Target, a maltose acetyltransferase domain-containing protein from Eubacteriales: MNTLDIMKHPAAYVSGYENTPTEEQNRAKQLCWEYNRTAPNEQEKRRSILQTLLGTCSPMTGIEPDFHCDYGFNIHTHGLAVINYNCVILDTSPVNIDVSR

Starting binder, an antibody Fv: VH: EVQLQESGPSLVKPSQTLSLTCSVTGDSIKYNRESWIRKFPGNKLEYMGYIEFTGYTNYHPSLKSRISITRDTSKNQHYLQLSSVTTEDTATYYCANLKQFYWGEGTLVTVSA VL: DIVLTQSPATLSVTPGDSVSLSCRASQSVYDDVHWYQQKSHESPRLLIKYASTLNSGIPSRFSGSGSGTDFTLSINSVETEDFGMYFCQQTYSKPFTFGGGTKLEIK

A model of the two together, with the target as the first chain:
């Protein structure tokens, strides 16, 4: 494993120690695991999981499995956002994705 | 069509725990985030917190010590508990899905001695 | 916390007037702002999502604009059913927050 060390994230420290980095990371792992096991025809399920995982999920967001991220809540998609196969986003700080800006 | 309905007592005494149920019907969105919002007298809205289908919760910092949101997926319900209430907790309480923009009808809870 | 400041607090108009309601965020929320209408004894009704997208079933006299910190809800030719409270909401950063509201009332 290269430098993808999942270090203590400032957002996981937001209200003292109430949410540890591990809980936030495990959340993202579970949601990505669910997403990556969806069939291509399960579009409603895919949309619901992305809406839960991402901090902002625009109506025109598409992500091709497999997808992985550190937290999800720091990933914001705006307008038409297309993320192709096998993308990994290390969202240790906010990531804003906007094709139509 | 998704519908949300709040239920629970409309009157709670100070220092008690306010407990509400949100029942979700219609096309089920099993992989969602379920939220609670309240509206105070004077029309101020406060986002209280949410629970995700995985069990992950996030609460407004001002309520963190008093709030619990739980879920029973087999009943398609989620629950709000707010402990140690005062008259300042008098509000209309809503359950909602703010990612898909579904709101319940709301239920007025009065905290009075 | 991101503070949303709505102005004016009250707007008195005659049916047929065109109006604009302001919502200002204390820091950038990109386009992650939504507008609701709430009439007495009803739950909030979504009008505009993501700053400018008209929600299905909402009359075209409603429109939204803005990004970043400054957002506007516009009503072209107010109708009698439009009177009530209007709220903006941001869902960019936790905790999610609402504006204080604008009351649209008949003059």
């Amino acid at each position: 494993m290269n430098t993808l060390d999942i270090m203590k994230h400032p957002a996981a420290y937001v209200s003292g120690y109430e949410n540890t980095p591990t809980e936030e990371q495990n959340r993202a792992k579970q949601l990505c695991w669910e997403y990556n096991r969806t069939a291509p025809n399960e579009q409603e399920k895919r949309r619901s999981i992305l809406q839960t995982l991402l901090g902002t999920c625009s109506p025109m967001t598409g992500i091709e499995p497999d997808f992985h991220c550190d937290y999800g809540f720091n990933i914001h998609t705006h307008g038409l956002a297309v993320i192709n196969y096998n993308c990994v986003i290390l969202d240790t700080s906010p990531v804003n994705i906007d094709v139509s800006r | 069509e998704v519908q949300l309905q709040e239920s629970g007592p409309s009157l709670v005494k100070p220092s008690q725990t306010l407990s509400l149920t949100c029942s979700v019907t219609g096309d089920s969105i099993k992989y969602n985030r379920e939220s609670w919002i309240r509206k105070f007298p004077g029309n101020k809205l406060e986002y209280m917190g949410y629970i995700e289908f995985t069990g992950y919760t996030n609460y407004h910092p001002s309520l963190k010590s008093r709030i619990s949101i739980t879920r029973d997926t087999s009943k398609n319900q989620h629950y709000l508990q707010l402990s140690s209430v005062t008259t300042e907790d008098t509000a209309t309480y809503y359950c909602a899905n703010l990612k898909q923009f579904y709101w319940g009808e709301g239920t007025l809870v009065t905290v009075s001695a | 916390d991101i503070v949303l400041t709505q102005s004016p607090a009250t707007l008195s108009v005659t049916p047929g007037d065109s109006v604009s309601l302001s919502c200002r965020a204390s820091q950038s929320v990109y386009d992650d702002v939504h507008w609701y209408q709430q009439k007495s004894h009803e739950s909030p009704r979504l009008l505009i999502k993501y700053a400018s997208t008209l929600n299905s079933g909402i009359p075209s006299r409603f429109s939204g604009s803005g990004s970043g910190t400054d957002f506007t809800l516009s009503i072209n030719s107010v109708e009698t059913e439009d009177f009530g409270m209007y709220f903006c909401q941001q869902t960019y950063s936790k905790p999610f927050t609402f504006g204080g509201g604008t009351k649209l009332e008949i003059k």

Binder residues carry H: or L: for the heavy or light chain, and unprefixed residues are the target's. Numbering is sequential along each chain shown. Nothing was measured; all structures and outcomes were computed.

The site had a helical side and a side of loops and strands. On the helices, CDR-H2 surrounded Arg27 and Leu31, CDR-H1 reached Lys45 and Thr52, and CDR-H3 met Gln51 and the backbone just beyond. The light chain covered the loop from Thr56 to Pro59 and the strand residues His76, His78 and Asn96. Each mutant was built on the best design so far, called the parent.

## Mutant 1: CDR-H1

Carrying tyrosine in place of H:Arg33, the binder was predicted to bind less well than the parent. Arginine had sat near the like-charged Arg27, but also hydrogen-bonded to the Thr52 backbone. Tyrosine only grazed Gln51 and Thr52, and H:Lys99 lost its bond to Gly55. These losses apparently outweighed any relief from repulsion.

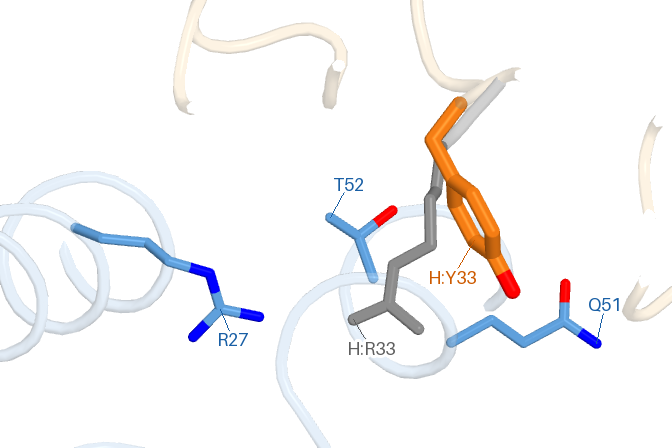
Tyrosine (new, orange) in place of H:Arg33 (old, gray), with target residues Arg27, Gln51 and Thr52 in blue. Here and below, any dashes link polar atoms that lie close in one sampled model; only those that persist from model to model count as bonds in the text.

## Mutant 2: CDR-H2

With aspartate in place of H:Phe53 and glutamine in place of H:Tyr56, the complex was expected to form far less readily. Phenylalanine had covered Leu31 and Thr52, while tyrosine lay along Glu23, Glu24 and Arg27. No reliable binding orientation emerged. Trading rings for smaller polar groups probably cost packing, though neither replacement was isolated.

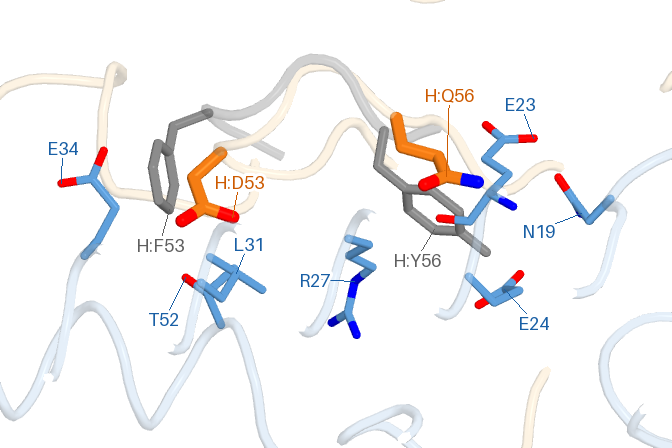
Aspartate in place of H:Phe53 and glutamine in place of H:Tyr56, overlaid on the parent's pose beside Glu23, Glu24, Arg27 and Leu31.

## Mutant 3: CDR-H2 and CDR-L1

After phenylalanine was put in place of both H:Tyr56 and L:Tyr30, the modelled complex held about as well as before, and the parent was kept. The hydroxyl bonds to Glu24 and Asn96 disappeared, but both rings stayed packed. H:Phe56 also reached Asn19, which gained a hydrogen bond to the H:Thr57 backbone. Gains and losses may have cancelled.

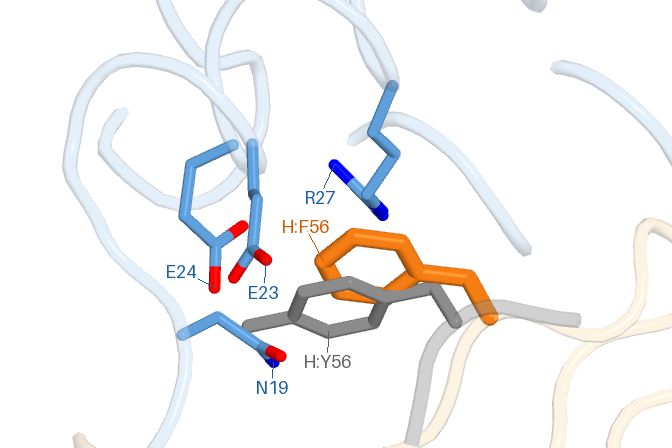
Phenylalanine in place of H:Tyr56, with Asn19, Glu23, Glu24 and Arg27.

## Mutant 4: CDR-L2

Isoleucine in place of L:Thr53 favored predicted binding. Threonine had made no lasting contact with the target, whereas isoleucine rested against Pro59. Proline's ring offers a nonpolar surface, which the larger hydrocarbon side chain seemed better able to reach. This mutant became the parent.

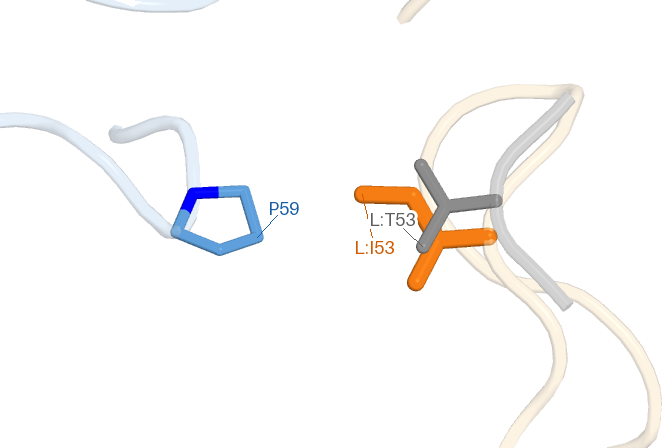
Isoleucine in place of L:Thr53, with Pro59.

## Mutant 5: CDR-H2 and CDR-H3

The prediction was that asparagine in place of H:Phe53 and threonine in place of H:Gln100 weakened binding. The ring had leaned on Leu31, and glutamine had hydrogen-bonded to Ser48 and Gln51. Neither shorter residue held a contact, and the binder shifted. Lost hydrophobic cover, lost polar reach or both could have been responsible.

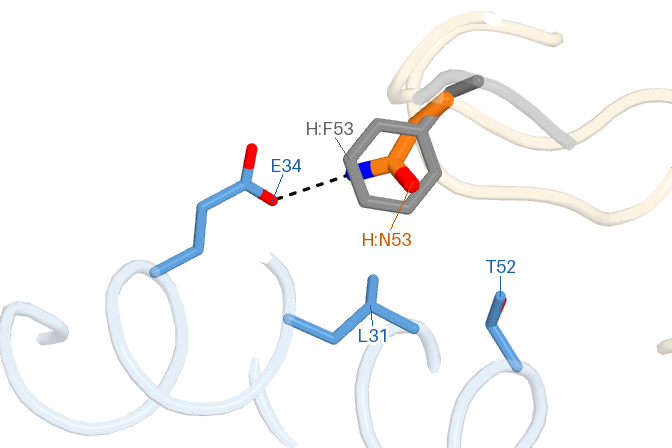
Asparagine in place of H:Phe53, with Leu31, Glu34 and Thr52.

## Mutant 6: CDR-H1

Carrying aspartate in place of H:Asn32, the binder was essentially unchanged in computed binding, so the parent stayed. Asparagine had only brushed Ser48 and Thr52, and aspartate brushed Thr52 alone. So marginal a position apparently tolerated a charge, although H:Lys99 lost its bond to the Leu54 backbone.

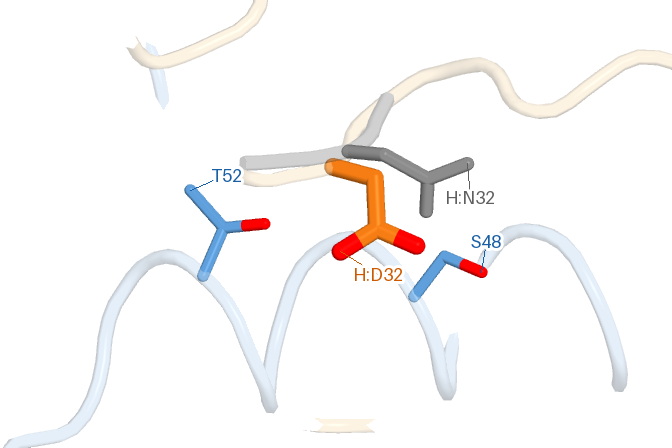
Aspartate in place of H:Asn32, with Ser48 and Thr52.

## Mutant 7: CDR-L3

With arginine in place of both L:Thr91 and L:Tyr92, the complex was predicted to form less readily. L:Arg91, like the threonine, hardly met the target. L:Arg92 preserved the His76 contact and the hydrogen bond to Asn96, but not the ring's packing against Asn96. The binder moved, and H:Tyr31 lost its backbone bond with Thr52. Two long, positive side chains may have fitted this surface poorly.

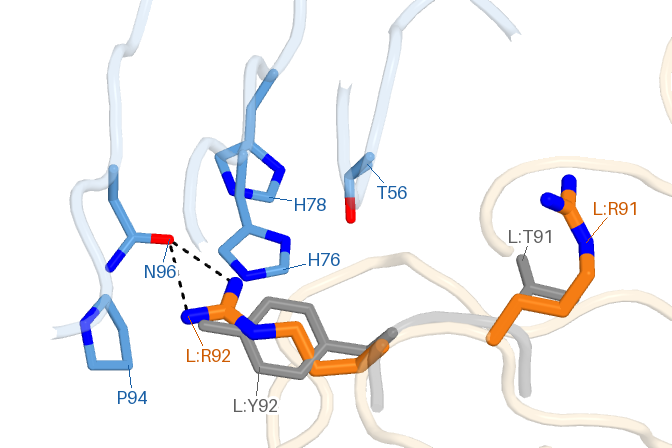
Arginine in place of L:Thr91 and L:Tyr92, with Thr56, His76 and Asn96.

## Mutant 8: CDR-L1

Owing to asparagine in place of L:Tyr30, the modelled complex weakened greatly. Asparagine still hydrogen-bonded to Asn96, but the packing against His78 and Asn96 was gone. The binder shifted, and L:Tyr50 lost its bond to Cys57. This single replacement suggested that a hydrogen bond could not stand in for the ring's broad surface.

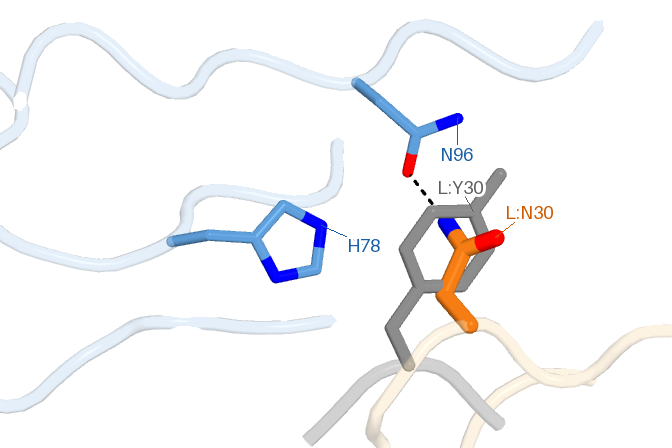
Asparagine in place of L:Tyr30, with His78 and Asn96.

## Mutant 9: CDR-H1 and CDR-H2

Serine in place of H:Asn32 and lysine in place of H:Tyr56 strongly disfavored predicted binding. Lysine might have seemed a match for Glu23 and Glu24, but the tyrosine had also lain against the positive Arg27. Since H:Asn32 scarcely touched the target, the lost ring was the likelier cause. The mutant could not be placed reliably enough to check this.

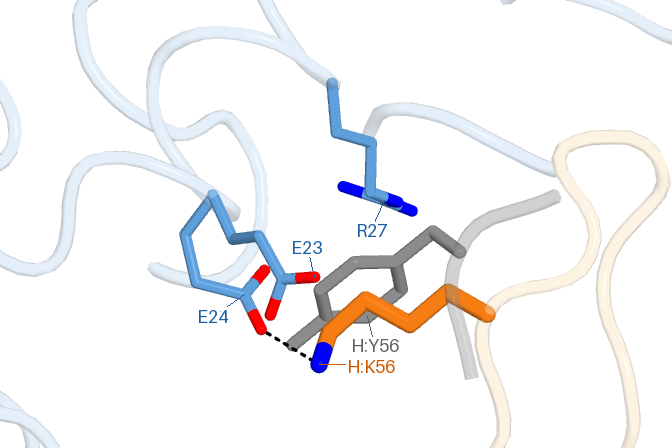
Lysine in place of H:Tyr56, with Glu23, Glu24 and Arg27.

## Mutant 10: CDR-H2 and CDR-L3

The calculation indicated that glycine in place of H:Tyr56 and alanine in place of L:Tyr92 weakened binding severely. One ring had covered the helix around Arg27, and the other His76 and Asn96. No dependable complex was found, plausibly because such small residues left both sides of the site underpacked.

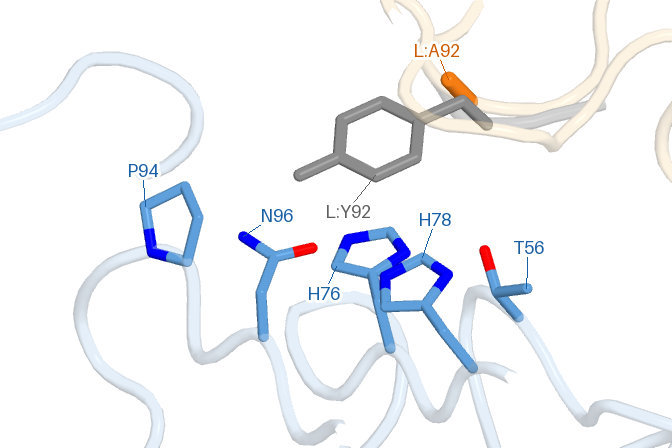
Alanine in place of L:Tyr92, overlaid on the parent's pose beside His76, His78 and Asn96.

## Mutant 11: CDR-H3 and CDR-L3

Carrying tyrosine in place of H:Lys99 and serine in place of L:Tyr92, the binder was greatly impaired in predicted binding. Lysine had hydrogen-bonded to the backbone of Leu54 and Gly55, a job suited to an amine on a flexible arm. A rigid ring probably could not copy that, nor serine cover His76 as tyrosine had. The mutant's position remained uncertain.

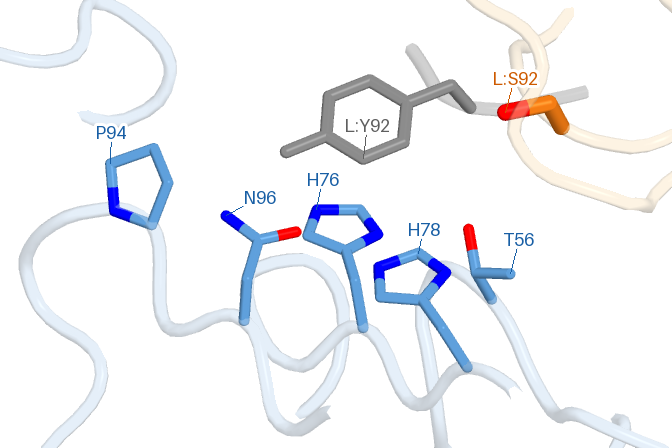
Serine in place of L:Tyr92, with His76, His78 and Asn96.

## Mutant 12: CDR-H2

With tryptophan in place of H:Thr54, the complex was expected to form much less readily. Threonine had fitted against Gln30 and Leu31, and the mutant found no convincing orientation. The likeliest reading was that a position already touching the helix had no room for an indole ring.

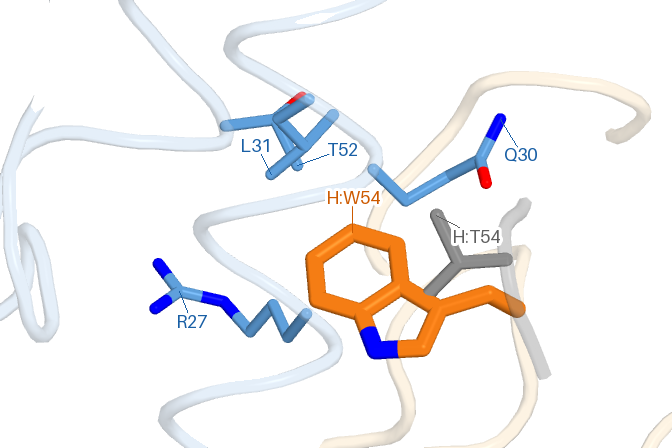
Tryptophan in place of H:Thr54, with Arg27, Gln30 and Leu31.

## Mutant 13: CDR-H2

Owing to lysine in place of H:Glu52, the computed complex weakened sharply. Glutamate had formed a salt bridge with Arg27 and touched Thr52. Reversing its charge presumably turned attraction into repulsion, with H:Arg33 already close to the same arginine. The new contacts could not be assigned with confidence.

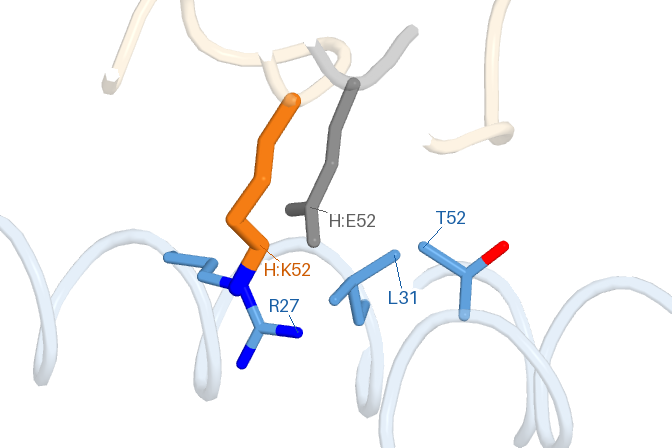
Lysine in place of H:Glu52, overlaid on the parent's pose beside Arg27, Leu31 and Thr52.

## Mutant 14: CDR-H1 and CDR-L2

Asparagine in place of H:Ser28 and phenylalanine in place of L:Tyr50 favored modelled binding, and this mutant became the parent. Tyrosine had touched Pro59 and hydrogen-bonded to the Cys57 backbone. Phenylalanine gave up that bond but lay along the whole stretch from Thr56 to Pro59. Neither H:Ser28 nor H:Asn28 held a target contact, so broader packing was a plausible explanation, though the replacements were never separated.

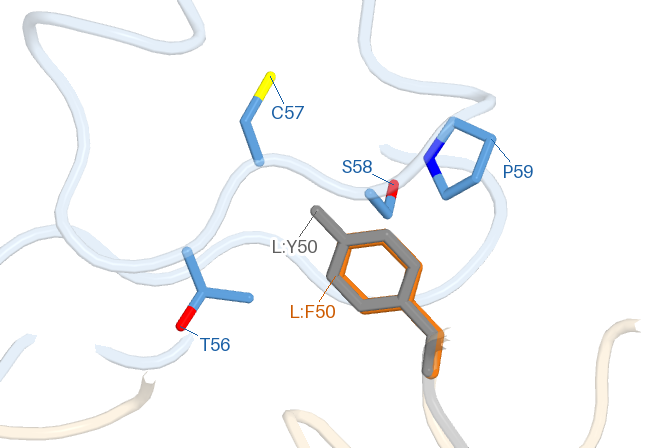
Phenylalanine in place of L:Tyr50, with Thr56, Cys57, Ser58 and Pro59.

## Mutant 15: CDR-H1 and CDR-L3

The prediction was that glutamate in place of H:Tyr31 and leucine in place of L:Tyr92 weakened binding greatly. The first tyrosine had engaged Lys45 and Ile49, and the second His76 and Asn96. Neither new residue kept a steady contact, despite glutamate's potential to pair with Lys45. The binder shifted, and H:Glu52 no longer packed against Arg27, suggesting that one or both rings had helped to seat it.

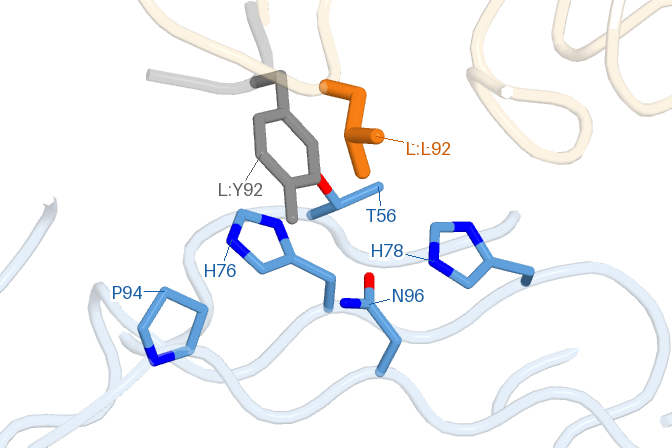
Leucine in place of L:Tyr92, with His76, His78 and Asn96.

## Mutant 16: CDR-H1 and CDR-H2

Carrying glycine in place of H:Asn32 and phenylalanine in place of H:Tyr56, the binder improved in predicted binding and became the parent. Glycine only skimmed Thr52. The ring left Glu24 for Asn19 while keeping Glu23 and Arg27. Asn19 gained hydrogen bonds to H:Asn58 and the H:Thr57 backbone, and H:Phe53 reached Ile49, although the bonds from H:Tyr31 to Lys45 and H:Arg33 to Thr52 were lost.

H:Phe56 had also appeared in the neutral mutant 3, with a different companion and parent. Glycine may have let the loops settle, but the credit belonged to the pair.

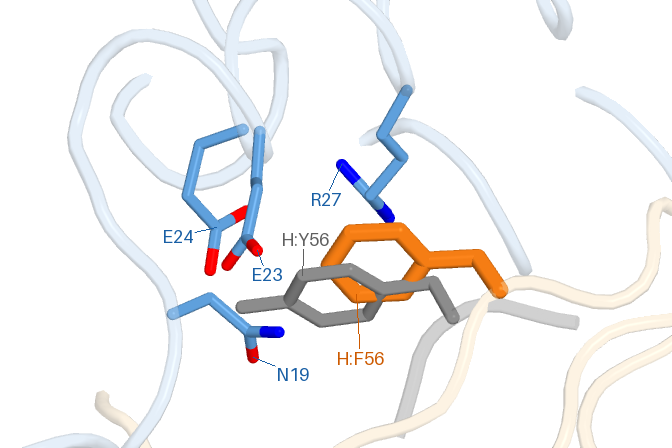
Phenylalanine in place of H:Tyr56, with Asn19, Glu23, Glu24 and Arg27.

## Mutant 17: CDR-H1 and CDR-H2

With leucine in place of H:Arg33 and phenylalanine in place of H:Tyr59, the complex was expected to form far less readily. Leucine removed the like charge near Arg27 and just grazed Thr52, while phenylalanine made fuller contact with Glu18. Elsewhere, contacts of H:Tyr31 with Thr52, H:Phe53 with Ile49 and H:Asn58 with Asn19 were lost. The local changes did not explain so large a drop; arginine may have supported the neighboring loops.

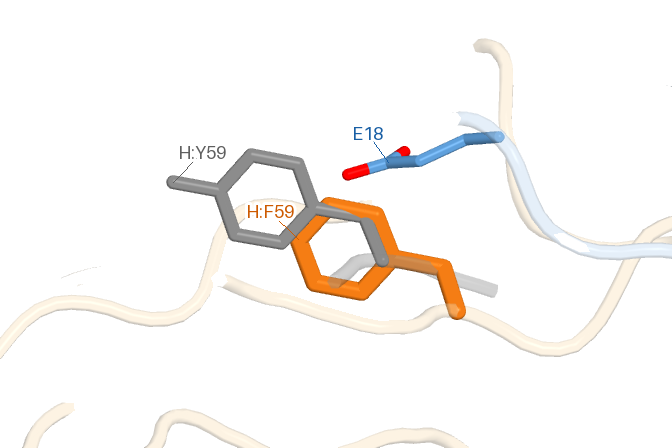
Phenylalanine in place of H:Tyr59, with Glu18.

## Mutant 18: CDR-H1 and CDR-L1

Owing to glutamate in place of H:Tyr31 and phenylalanine in place of L:Tyr30, the modelled complex weakened. Glutamate retained the contacts with Lys45 and Thr52 and added Ser48 and Ile49, but formed no salt bridge. Phenylalanine stayed packed without the hydrogen bond to Asn96. Bonds from H:Asn58 to Asn19 and H:Lys99 to Leu54 also went, and these scattered losses may have outweighed the gains.

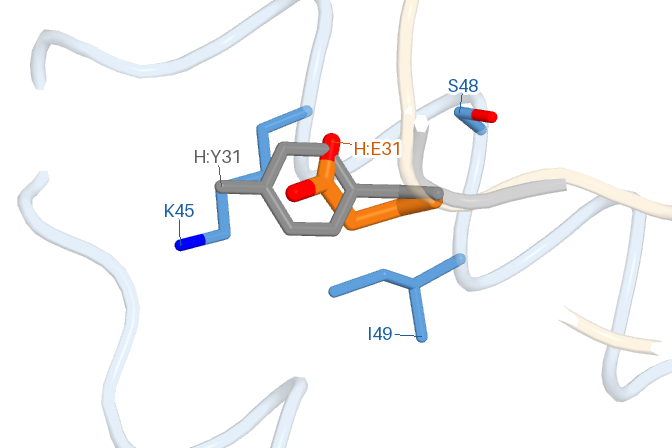
Glutamate in place of H:Tyr31, with Lys45, Ser48 and Ile49.

## The best design and its site

Mutant 16 was the best design overall: VH: EVQLQESGPSLVKPSQTLSLTCSVTGDNIKYGRESWIRKFPGNKLEYMGYIEFTGFTNYHPSLKSRISITRDTSKNQHYLQLSSVTTEDTATYYCANLKQFYWGEGTLVTVSA VL: DIVLTQSPATLSVTPGDSVSLSCRASQSVYDDVHWYQQKSHESPRLLIKFASILNSGIPSRFSGSGSGTDFTLSINSVETEDFGMYFCQQTYSKPFTFGGGTKLEIK

It carried H:Asn28, H:Gly32, H:Phe56, L:Phe50 and L:Ile53, and was predicted to bind far better than the starting design. Its confidently modelled interface also included L:Lys94 and L:Pro95 against Tyr17, and a salt bridge from L:Lys94 to Glu24.

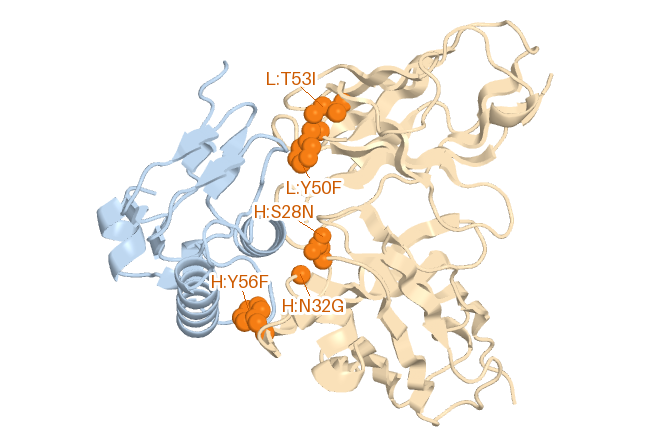
The whole final complex, with the target pale blue, the binder pale orange and side chains that differ from the start as orange spheres.

On the helical side, the predictions favored an acid at H:Glu52 facing Arg27, with aromatic rings at H:Phe53 and H:Phe56 and a compact residue at H:Thr54. They also favored keeping H:Tyr31 against Lys45, H:Arg33 despite its charge, and the long polar side chains of H:Lys99 and H:Gln100 around Gln51. For the light chain, they favored nonpolar L:Phe50 and L:Ile53 over Pro59, and the rings of L:Tyr30 and L:Tyr92 over His78, His76 and Asn96. Many of these preferences rested on paired replacements.

Single replacements argued most clearly against a positive charge in place of H:Glu52, great bulk in place of H:Thr54 and a small polar residue in place of L:Tyr30. Every mutant that exchanged a contacting aromatic ring for a nonaromatic residue fared worse. The predicted gains came with modest changes that kept those rings and extended the contacts around Pro59 and Asn19.